Target, a DUF2237 domain-containing protein from Bdelloidea (possibly one domain of it): MTINGGFVLNGNQSFQNLYGTSLEMCSNSPLTGYFRNGYCATCPDDYGLHTICAQMTQEFLDYTSSQGNDLTTAHPPVFPGLKEGDKWCLCASRWFEAFQVGKAPNIFARATNSANLQQDQINSLLSKAIDMMQH

Starting design, a 66-residue minibinder: QSRIERELERQAIQRAFERPLEILKAQGYNVNNKTVRQYARADAEEGFAMNEKARREVRELAEALQ

A model of the two together, with the target as the first chain:
Amino acid sequence: MTINGGFVLNGNQSFQNLYGTSLEMCSNSPLTGYFRNGYCATCPDDYGLHTICAQMTQEFLDYTSSQGNDLTTAHPPVFPGLKEGDKWCLCASRWFEAFQVGKAPNIFARATNSANLQQDQINSLLSKAIDMMQH
Amino acid sequence: QSRIERELERQAIQRAFERPLEILKAQGYNVNNKTVRQYARADAEEGFAMNEKARREVRELAEALQ
Repeated sequence: MTINGGFVLNGNQSFQNLYGTSLEMCSNSPLTGYFRNGYCATCPDDYGLHTICAQMTQEFLDYTSSQGNDLTTAHPPVFPGLKEGDKWCLCASRWFEAFQVGKAPNIFARATNSANLQQDQINSLLSKAIDMMQH
Repeated sequence: QSRIERELERQAIQRAFERPLEILKAQGYNVNNKTVRQYARADAEEGFAMNEKARREVRELAEALQ
């Protein structure tokens, strides 16, 4: 059985983070990820590309809500509602939307999936990274 | 938007929203609630709408099937 459209694999196997190492967990409190397993893993059916591990700011939550993306209202059990300080696997397009106007939150590069990103997008994300590369 | 394109889009969104619910159900969550399913569908619809590559692929396939 597979969880990401191929074969059930151990943890974050098959995905690399922005530093080119194995994808690390984003958050288990709140429990995030398209698969609700704490990882910013993805699959072909994840059209939202929930791959960006970001730490919420009130500025981003307000801005993205103004753009139609309300992340503060809870929908248990599938979505907990987010507050400042929470880590979440964001829809990539929503992160870049906020980045264009200078309101994107900082990201954890080790927990951000490099899948489906162009190099200029990776460079933009790394400009907001708050975690250090682990060789 | 053609009838074929609308149907292909609907099928894509259906797959996208059902997959996370199946995972949550396997973890023991009750996912049969109408509100839960409505949220999951809305999230999948938004994801598809914002994914230009996915939208283009559906349009191209629909054109090929006309």

The target's site is mostly loops, carrying aromatic residues (Tyr34, Phe35, Tyr47), charged ones (Arg36, Asp45) and a largely nonpolar stretch from His75 to Phe79. Ser93, Arg94 and Glu97 add a helical portion. The binder has three helices, and each step mutates the best design so far and is compared with it. All structures and binding effects here are computed, not measured.

What happens when the binder's Ala12 goes to Ile and Tyr29 to Trp? Ala12, in helix 1, rests against the target's Tyr47, and Tyr29, in a loop, against its Pro77.

Prediction: Affinity is essentially unchanged in silico, and the starting design stays. Ile12 still meets the target's Tyr47, while Trp29 reaches Val78 as well as Pro77. Larger nonpolar side chains seem to fit here without a net benefit.

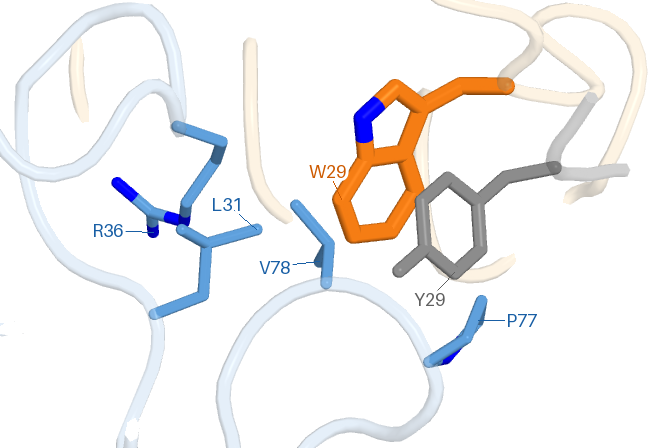
Tyr29 to Trp near the target's Pro77 and Val78, with the old side chain gray, the new one orange and target residues blue. Dashes in these pictures mark polar contacts in a single prediction; only those that persist from model to model count as bonds in the text.

How does the binder fare with Ala12 to Glu and Phe48 to Tyr? Both original residues lie against the target's Tyr47, from helices 1 and 2 respectively.

Prediction: The variant greatly underperforms in silico and cannot be placed reliably on the target. A charge or hydroxyl may be costly in the nonpolar surroundings of that ring, though either mutation could be responsible.

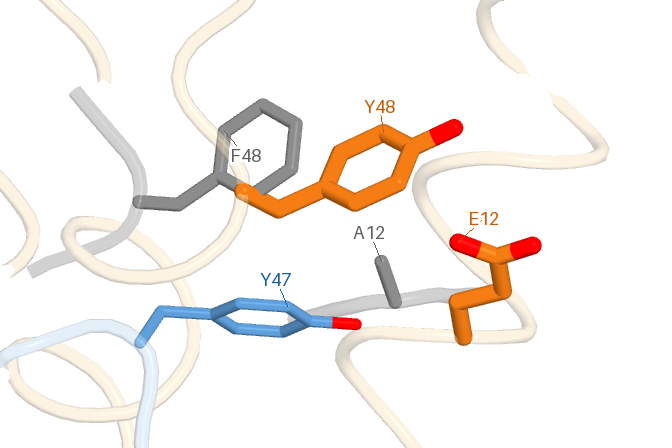
Phe48 to Tyr and Ala12 to Glu beside the target's Tyr47, overlaid on the earlier design's pose.

What about Ala16 to Val with Arg19 to Tyr, both in helix 1? Ala16 touches the target's Tyr47 and hydrogen-bonds through its backbone to Tyr34. Arg19 lies along the target's Tyr34 and Phe35 and forms a salt bridge with Asp45.

Prediction: Predicted affinity falls sharply, and the binding geometry becomes uncertain. Branched valine may crowd a tight spot, and tyrosine gives up the charge that complements the target's Asp45.

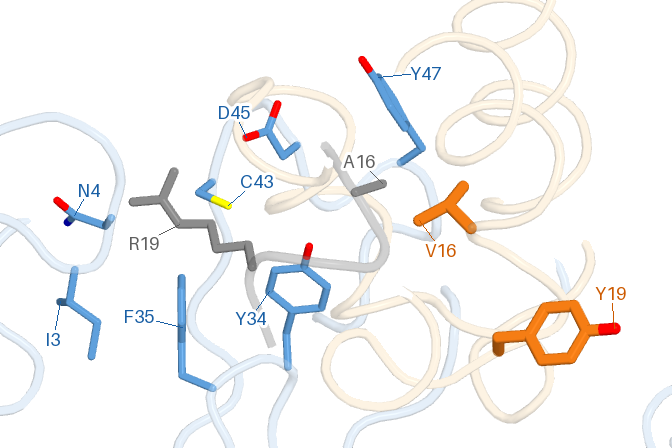
Arg19 to Tyr and Ala16 to Val, superimposed on the earlier pose near the target's Tyr34, Phe35, Asp45 and Tyr47.

Does Arg41 to Met make a difference? This helix 2 arginine has no lasting contact with the target.

Prediction: Predicted affinity decreases, so the mutation is set aside. Met41 also stays clear of the target. Elsewhere, the binder's Gln27 gains a hydrogen bond to the backbone of the target's Phe35, and Ala16 loses its bond to Tyr34. These indirect shifts offer no clear explanation.

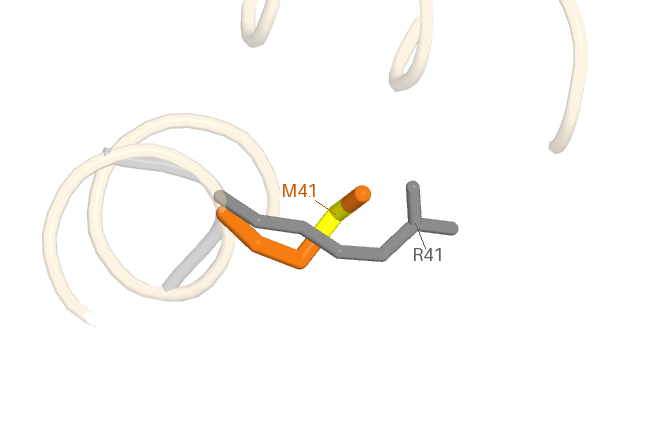
Arg41 to Met, with no target residue close enough to draw.

What follows from Asn30 to Phe together with Gly47 to Pro? The binder's Asn30, in a loop, grazes the target's Pro77. Its Gly47, in helix 2, brushes the target's Tyr47 and Gly48.

Prediction: There is a large predicted loss, with no dependable binding arrangement. Proline lacks the backbone NH that a helix uses for hydrogen bonding and may distort helix 2, though Phe30 could contribute too.

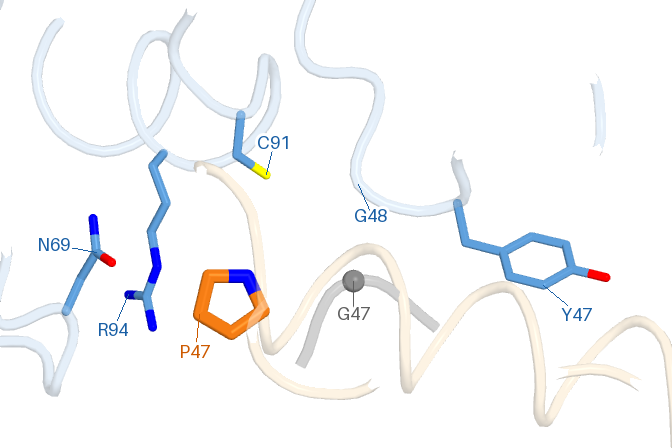
Gly47 to Pro, placed on the earlier pose near the target's Tyr47, Gly48 and Arg94.

How do Arg15 to Tyr and Tyr39 to Pro play out? Arg15, in helix 1, forms a salt bridge with the target's Asp45. Tyr39, in helix 2, nestles against the target's His75, Val78 and Phe79.

Prediction: The pair is expected to reduce affinity severely, and the modelled complex is unreliable. It removes a charge pairing and an aromatic contact while putting proline in a helix, any of which might hurt.

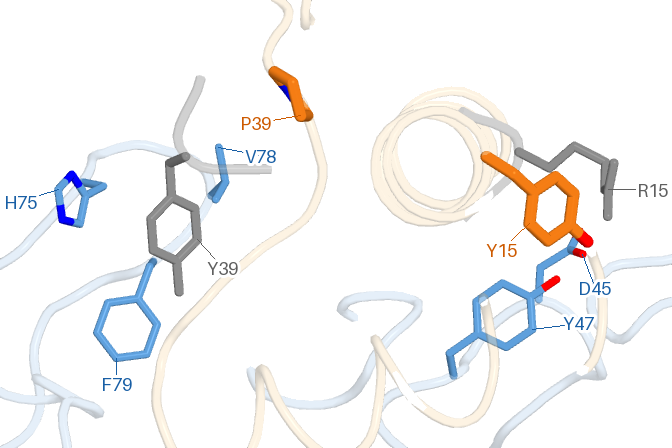
Tyr39 to Pro and Arg15 to Tyr, overlaid on the earlier pose with the target's Asp45, His75, Val78 and Phe79.

What comes of two loop mutations, Asn30 to Asp and Asn32 to Glu? Asn30 only skims the target's Pro77, and Asn32 makes no regular contact.

Prediction: Predicted affinity rises, making this the best design so far, with both mutations carried forward. Neither new side chain holds on to the target. The binder's Arg19, Gln27 and Thr35 gain contacts with the target's Asp45, Phe35 backbone and His75 respectively, while Arg15 loses its salt bridge and Ala16 its hydrogen bond. The acidic loop may subtly reposition the helices, but the contacts leave the cause open.

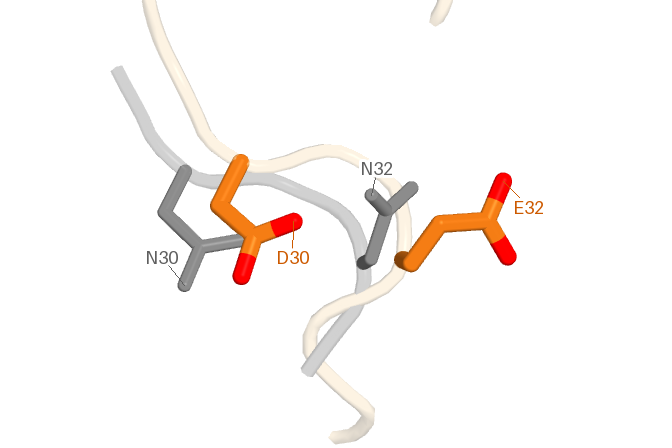
Asn30 to Asp and Asn32 to Glu, with no target residue near enough to show.

What does Arg19 to Leu do? In helix 1, Arg19 now leans against the target's Tyr34 and Asp45.

Prediction: The variant underperforms in silico and is dropped. Leu19 touches the target's Met1 and Asp45 but leaves Tyr34. Arginine probably suits this spot because its long chain can lie against a ring while its charge complements the nearby acid.

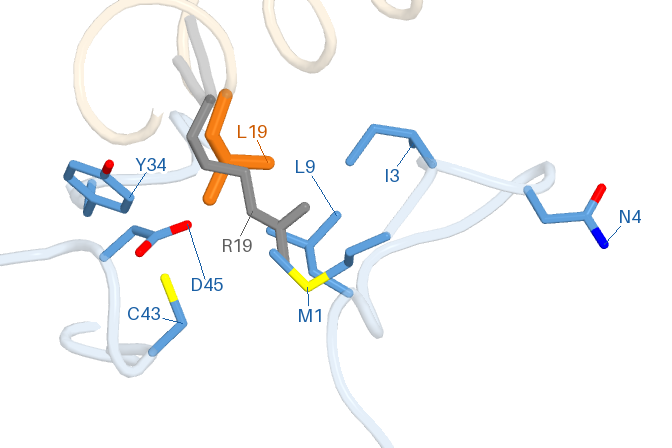
Arg19 to Leu near the target's Met1, Tyr34 and Asp45.

What if Arg41 to Met is combined with Met50 to Arg, both in helix 2? Arg41 remains away from the interface, while Met50 contacts the target's Cys91, Ser93 and Arg94.

Prediction: The pair outperforms the best design so far in silico, and both mutations are kept. Met41 is still out of contact. Arg50 hydrogen-bonds to the side chain and backbone of the target's Ser93, lies along Arg94 and forms a salt bridge with Glu97. These links plausibly outweigh repulsion from Arg94, although Arg50 is not tested alone.

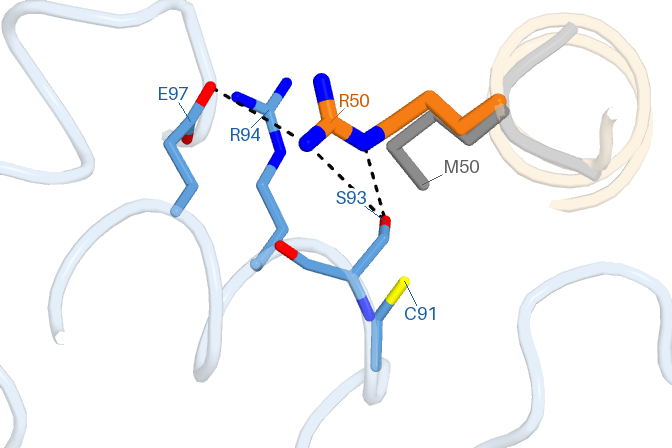
Met50 to Arg beside the target's Cys91, Ser93, Arg94 and Glu97.

Where do Gln27 to Lys and Asp43 to Tyr lead? Gln27, in helix 1, hydrogen-bonds to the backbone of the target's Phe35, and Asp43, in helix 2, to the target's His50.

Prediction: Predicted affinity decreases steeply. Lys27 moves to the target's Arg36, touching it and bonding to its backbone. Tyr43 keeps a hydrogen bond to the target's His50 and presses against that ring and Tyr34. Contact is ample, but adding a positive charge and removing a negative one near Arg36 may be unfavorable.

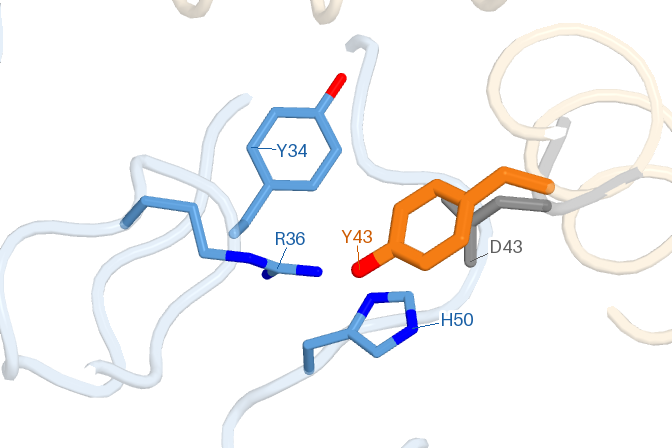
Asp43 to Tyr among the target's Tyr34, Arg36 and His50.

What is the effect of Glu46 to Asp? This helix 2 glutamate forms a salt bridge with the target's Arg94.

Prediction: The result is a predicted loss, so Glu46 stays. Asp46 preserves the salt bridge, and the binder's Arg50 sits more snugly against the target's Ser93. Aspartate's shorter reach or weaker preference for helices may be the cost.

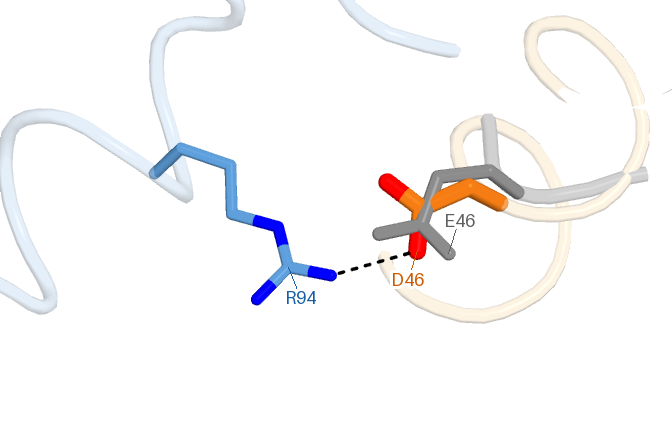
Glu46 to Asp opposite the target's Arg94.

How do Arg15 to His and Arg50 to Lys compare? Arg15 now just brushes the target's Tyr47, while Arg50 engages its Ser93, Arg94 and Glu97.

Prediction: Together they underperform by a wide margin in silico. His15 hydrogen-bonds to the target's Asp45, but Lys50 loses the links to Ser93 and Glu97 while staying near the like-charged Arg94. Arginine's broad, forked tip may matter more than charge alone, though His15 could share the blame.

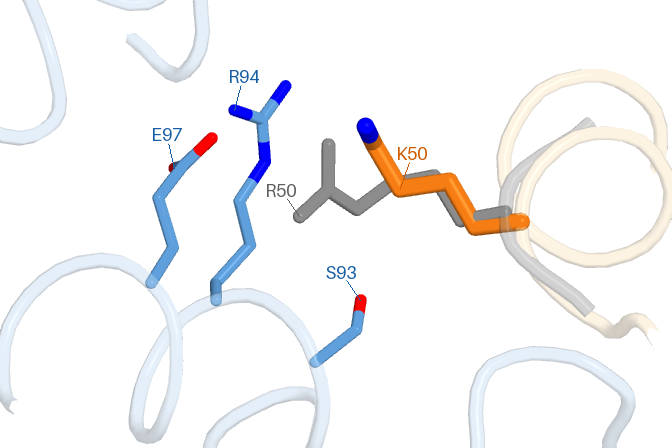
Arg50 to Lys near the target's Ser93, Arg94 and Glu97.

And Ala12 to Asn with Glu46 to Tyr? Ala12 sits against the target's Tyr47, and Glu46 pairs with its Arg94.

Prediction: Predicted affinity falls a long way, leaving no trustworthy model of the complex. As with glutamate earlier, a polar group at position 12 may suit the target's Tyr47 poorly. Glu46's charge is also gone, and this step cannot separate the effects.

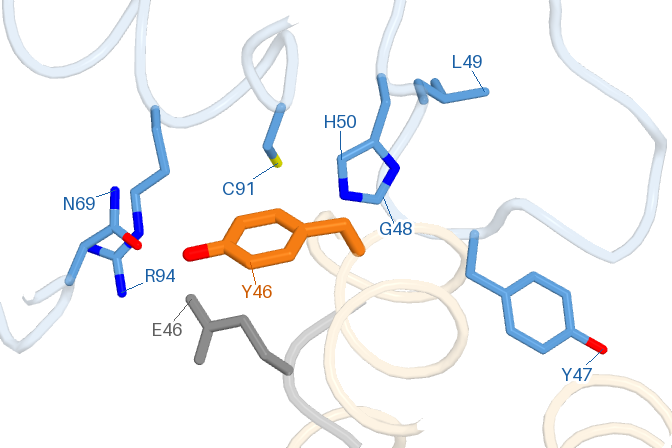
Glu46 to Tyr, superimposed on the earlier pose near the target's Tyr47, His50 and Arg94.

What does Glu46 to Lys bring on its own? The glutamate is again the salt-bridge partner of the target's Arg94.

Prediction: This mutation is expected to reduce affinity greatly. The bridge disappears, and Lys46 makes only glancing contact with the target's Gly68. A positive charge near the target's Arg94 probably turns attraction into repulsion.

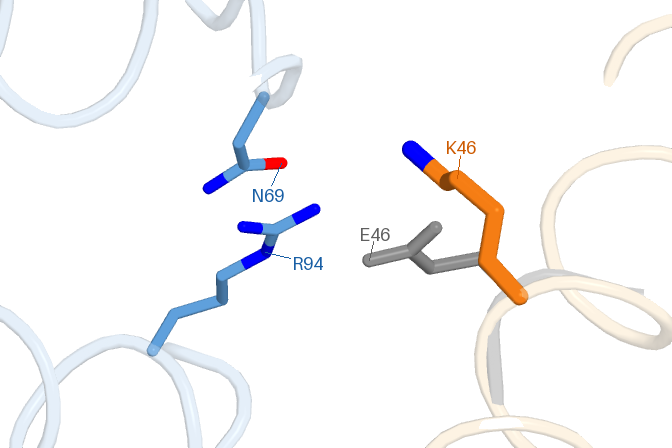
Glu46 to Lys near the target's Asn69 and Arg94.

How does the binder respond to Asn33 to Leu? Asn33 lies in the loop before helix 2, lightly touching the target's Pro77.

Prediction: A large predicted loss follows, and the binder's placement becomes uncertain. So faint a contact hardly explains it. Asparagine often stabilizes turns and helix starts through hydrogen bonds that leucine's side chain cannot make, which may apply here.

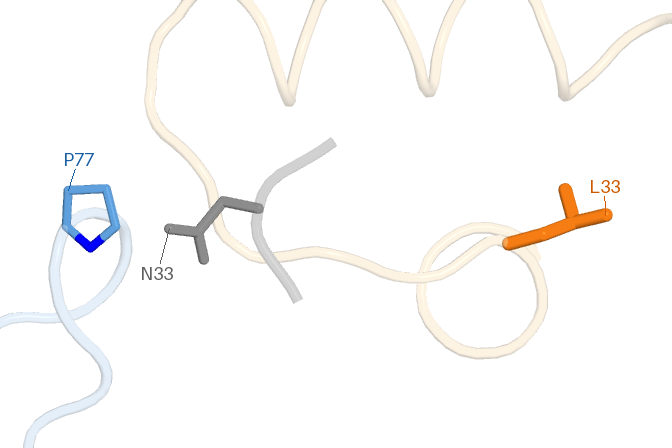
Asn33 to Leu, overlaid on the earlier pose beside the target's Pro77.

What about Asn33 to Asp paired with Arg50 to Tyr? Asn33 grazes the target's Pro77, and Arg50 bonds to its Ser93 and Glu97 while lying along Arg94.

Prediction: Predicted affinity decreases markedly. Asp33 has no persistent target contact. Tyr50 rests against the target's Ser93 and Arg94 without the hydrogen bonds or salt bridge. Losing those is a likely cause, though Asp33 cannot be excluded.

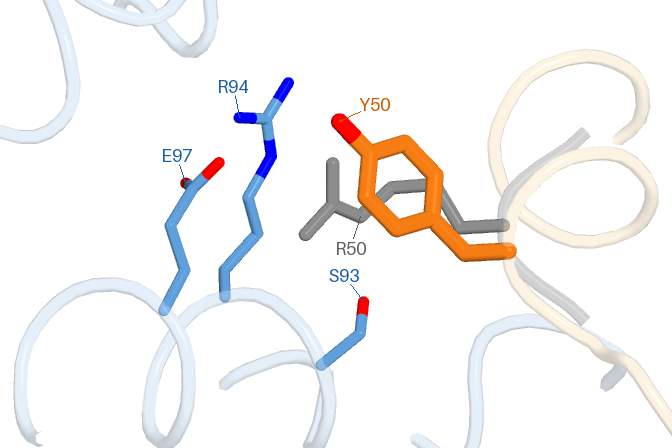
Arg50 to Tyr beside the target's Ser93, Arg94 and Glu97.

What changes with Pro20 to Leu? Pro20 lies within helix 1, against the target's Tyr34.

Prediction: Predicted affinity increases, and Leu20 joins the best design so far. It keeps the contact with the target's Tyr34. The binder's Ile23, Leu24 and Tyr29 gain contacts with the target's Tyr34, Val78 and Arg36 respectively, while Tyr39 leaves His75. Leucine likely makes a more regular helix and offers the ring a larger nonpolar surface.

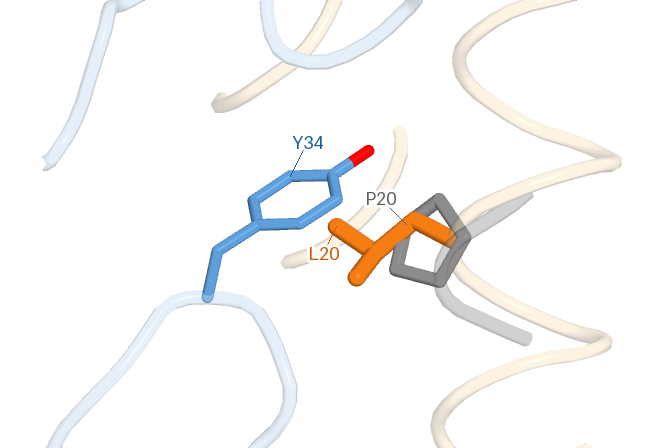
Pro20 to Leu against the target's Tyr34.

What results from Ile23 to Trp with Glu46 to Tyr? Ile23, in helix 1, touches the target's Tyr34 and Phe35, and Glu46 still pairs with its Arg94.

Prediction: Predicted affinity holds roughly level, and neither mutation is adopted. Trp23 touches the target's Phe35 but not Tyr34, Tyr46 makes no lasting contact, and the backbone of the binder's Ala12 gains a hydrogen bond to the target's Tyr47. The salt bridge at position 46 thus seems dispensable in this setting, unless Trp23 is offsetting its loss.

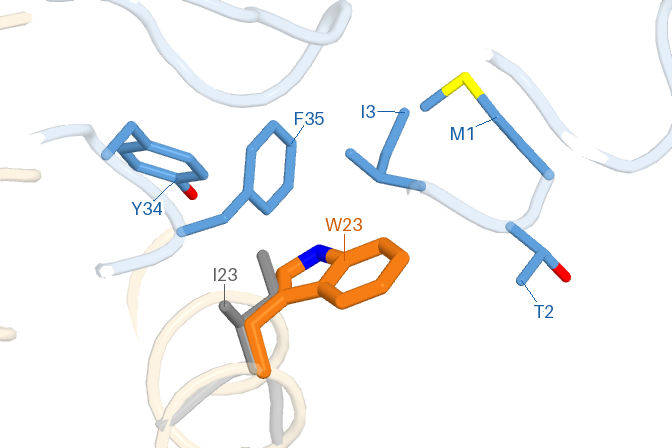
Ile23 to Trp near the target's Met1, Tyr34 and Phe35.

The best design overall carries Pro20 to Leu, Asn30 to Asp, Asn32 to Glu, Arg41 to Met and Met50 to Arg. It far outperforms the start in silico, with a confidently modelled interface.

Final design: QSRIERELERQAIQRAFERLLEILKAQGYDVENKTVRQYAMADAEEGFARNEKARREVRELAEALQ

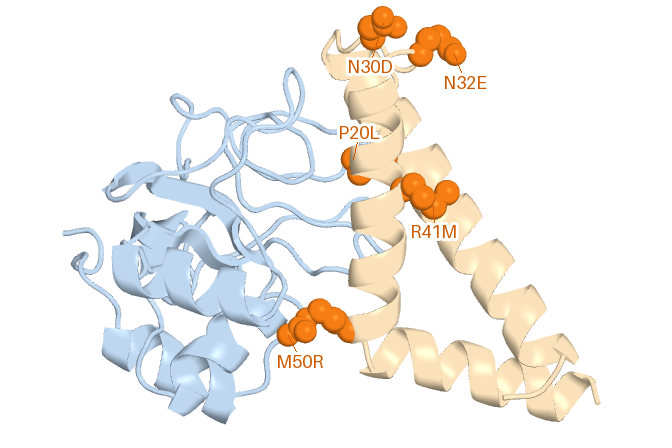
The final complex, with the target pale blue, the binder pale orange and side chains that differ from the start as orange spheres.

Against this target, the predictions favor nonpolar cover for the loops. The binder's Ala12, Ala16, Phe48 and Ala54 surround the target's Tyr47, with Asn51 bonding to its backbone. Leu20 and Ile23 cover the target's Tyr34, Ile23 also reaches Phe35, and Leu24, Tyr29, Val36 and Tyr39 meet the stretch from Pro77 to Phe79.

Around this, they favor well-matched polar side chains: Arg15 and Arg19 by the target's Asp45, Gln27 at its Phe35 backbone, Asp43 at its His50, and Arg50 reaching its Ser93 and Glu97. Opposite the target's Arg94, Glu46 is preferred to aspartate and especially to lysine, although tyrosine is tolerated in one pairing. The acidic pair at binder positions 30 and 32 is favored without direct contact.

The predictions argue against leucine at binder positions 19 and 33, and against proline at 20. More tentatively, since the evidence comes from paired mutations, they discourage prolines within helix 2, polar groups at position 12 and replacing Arg50.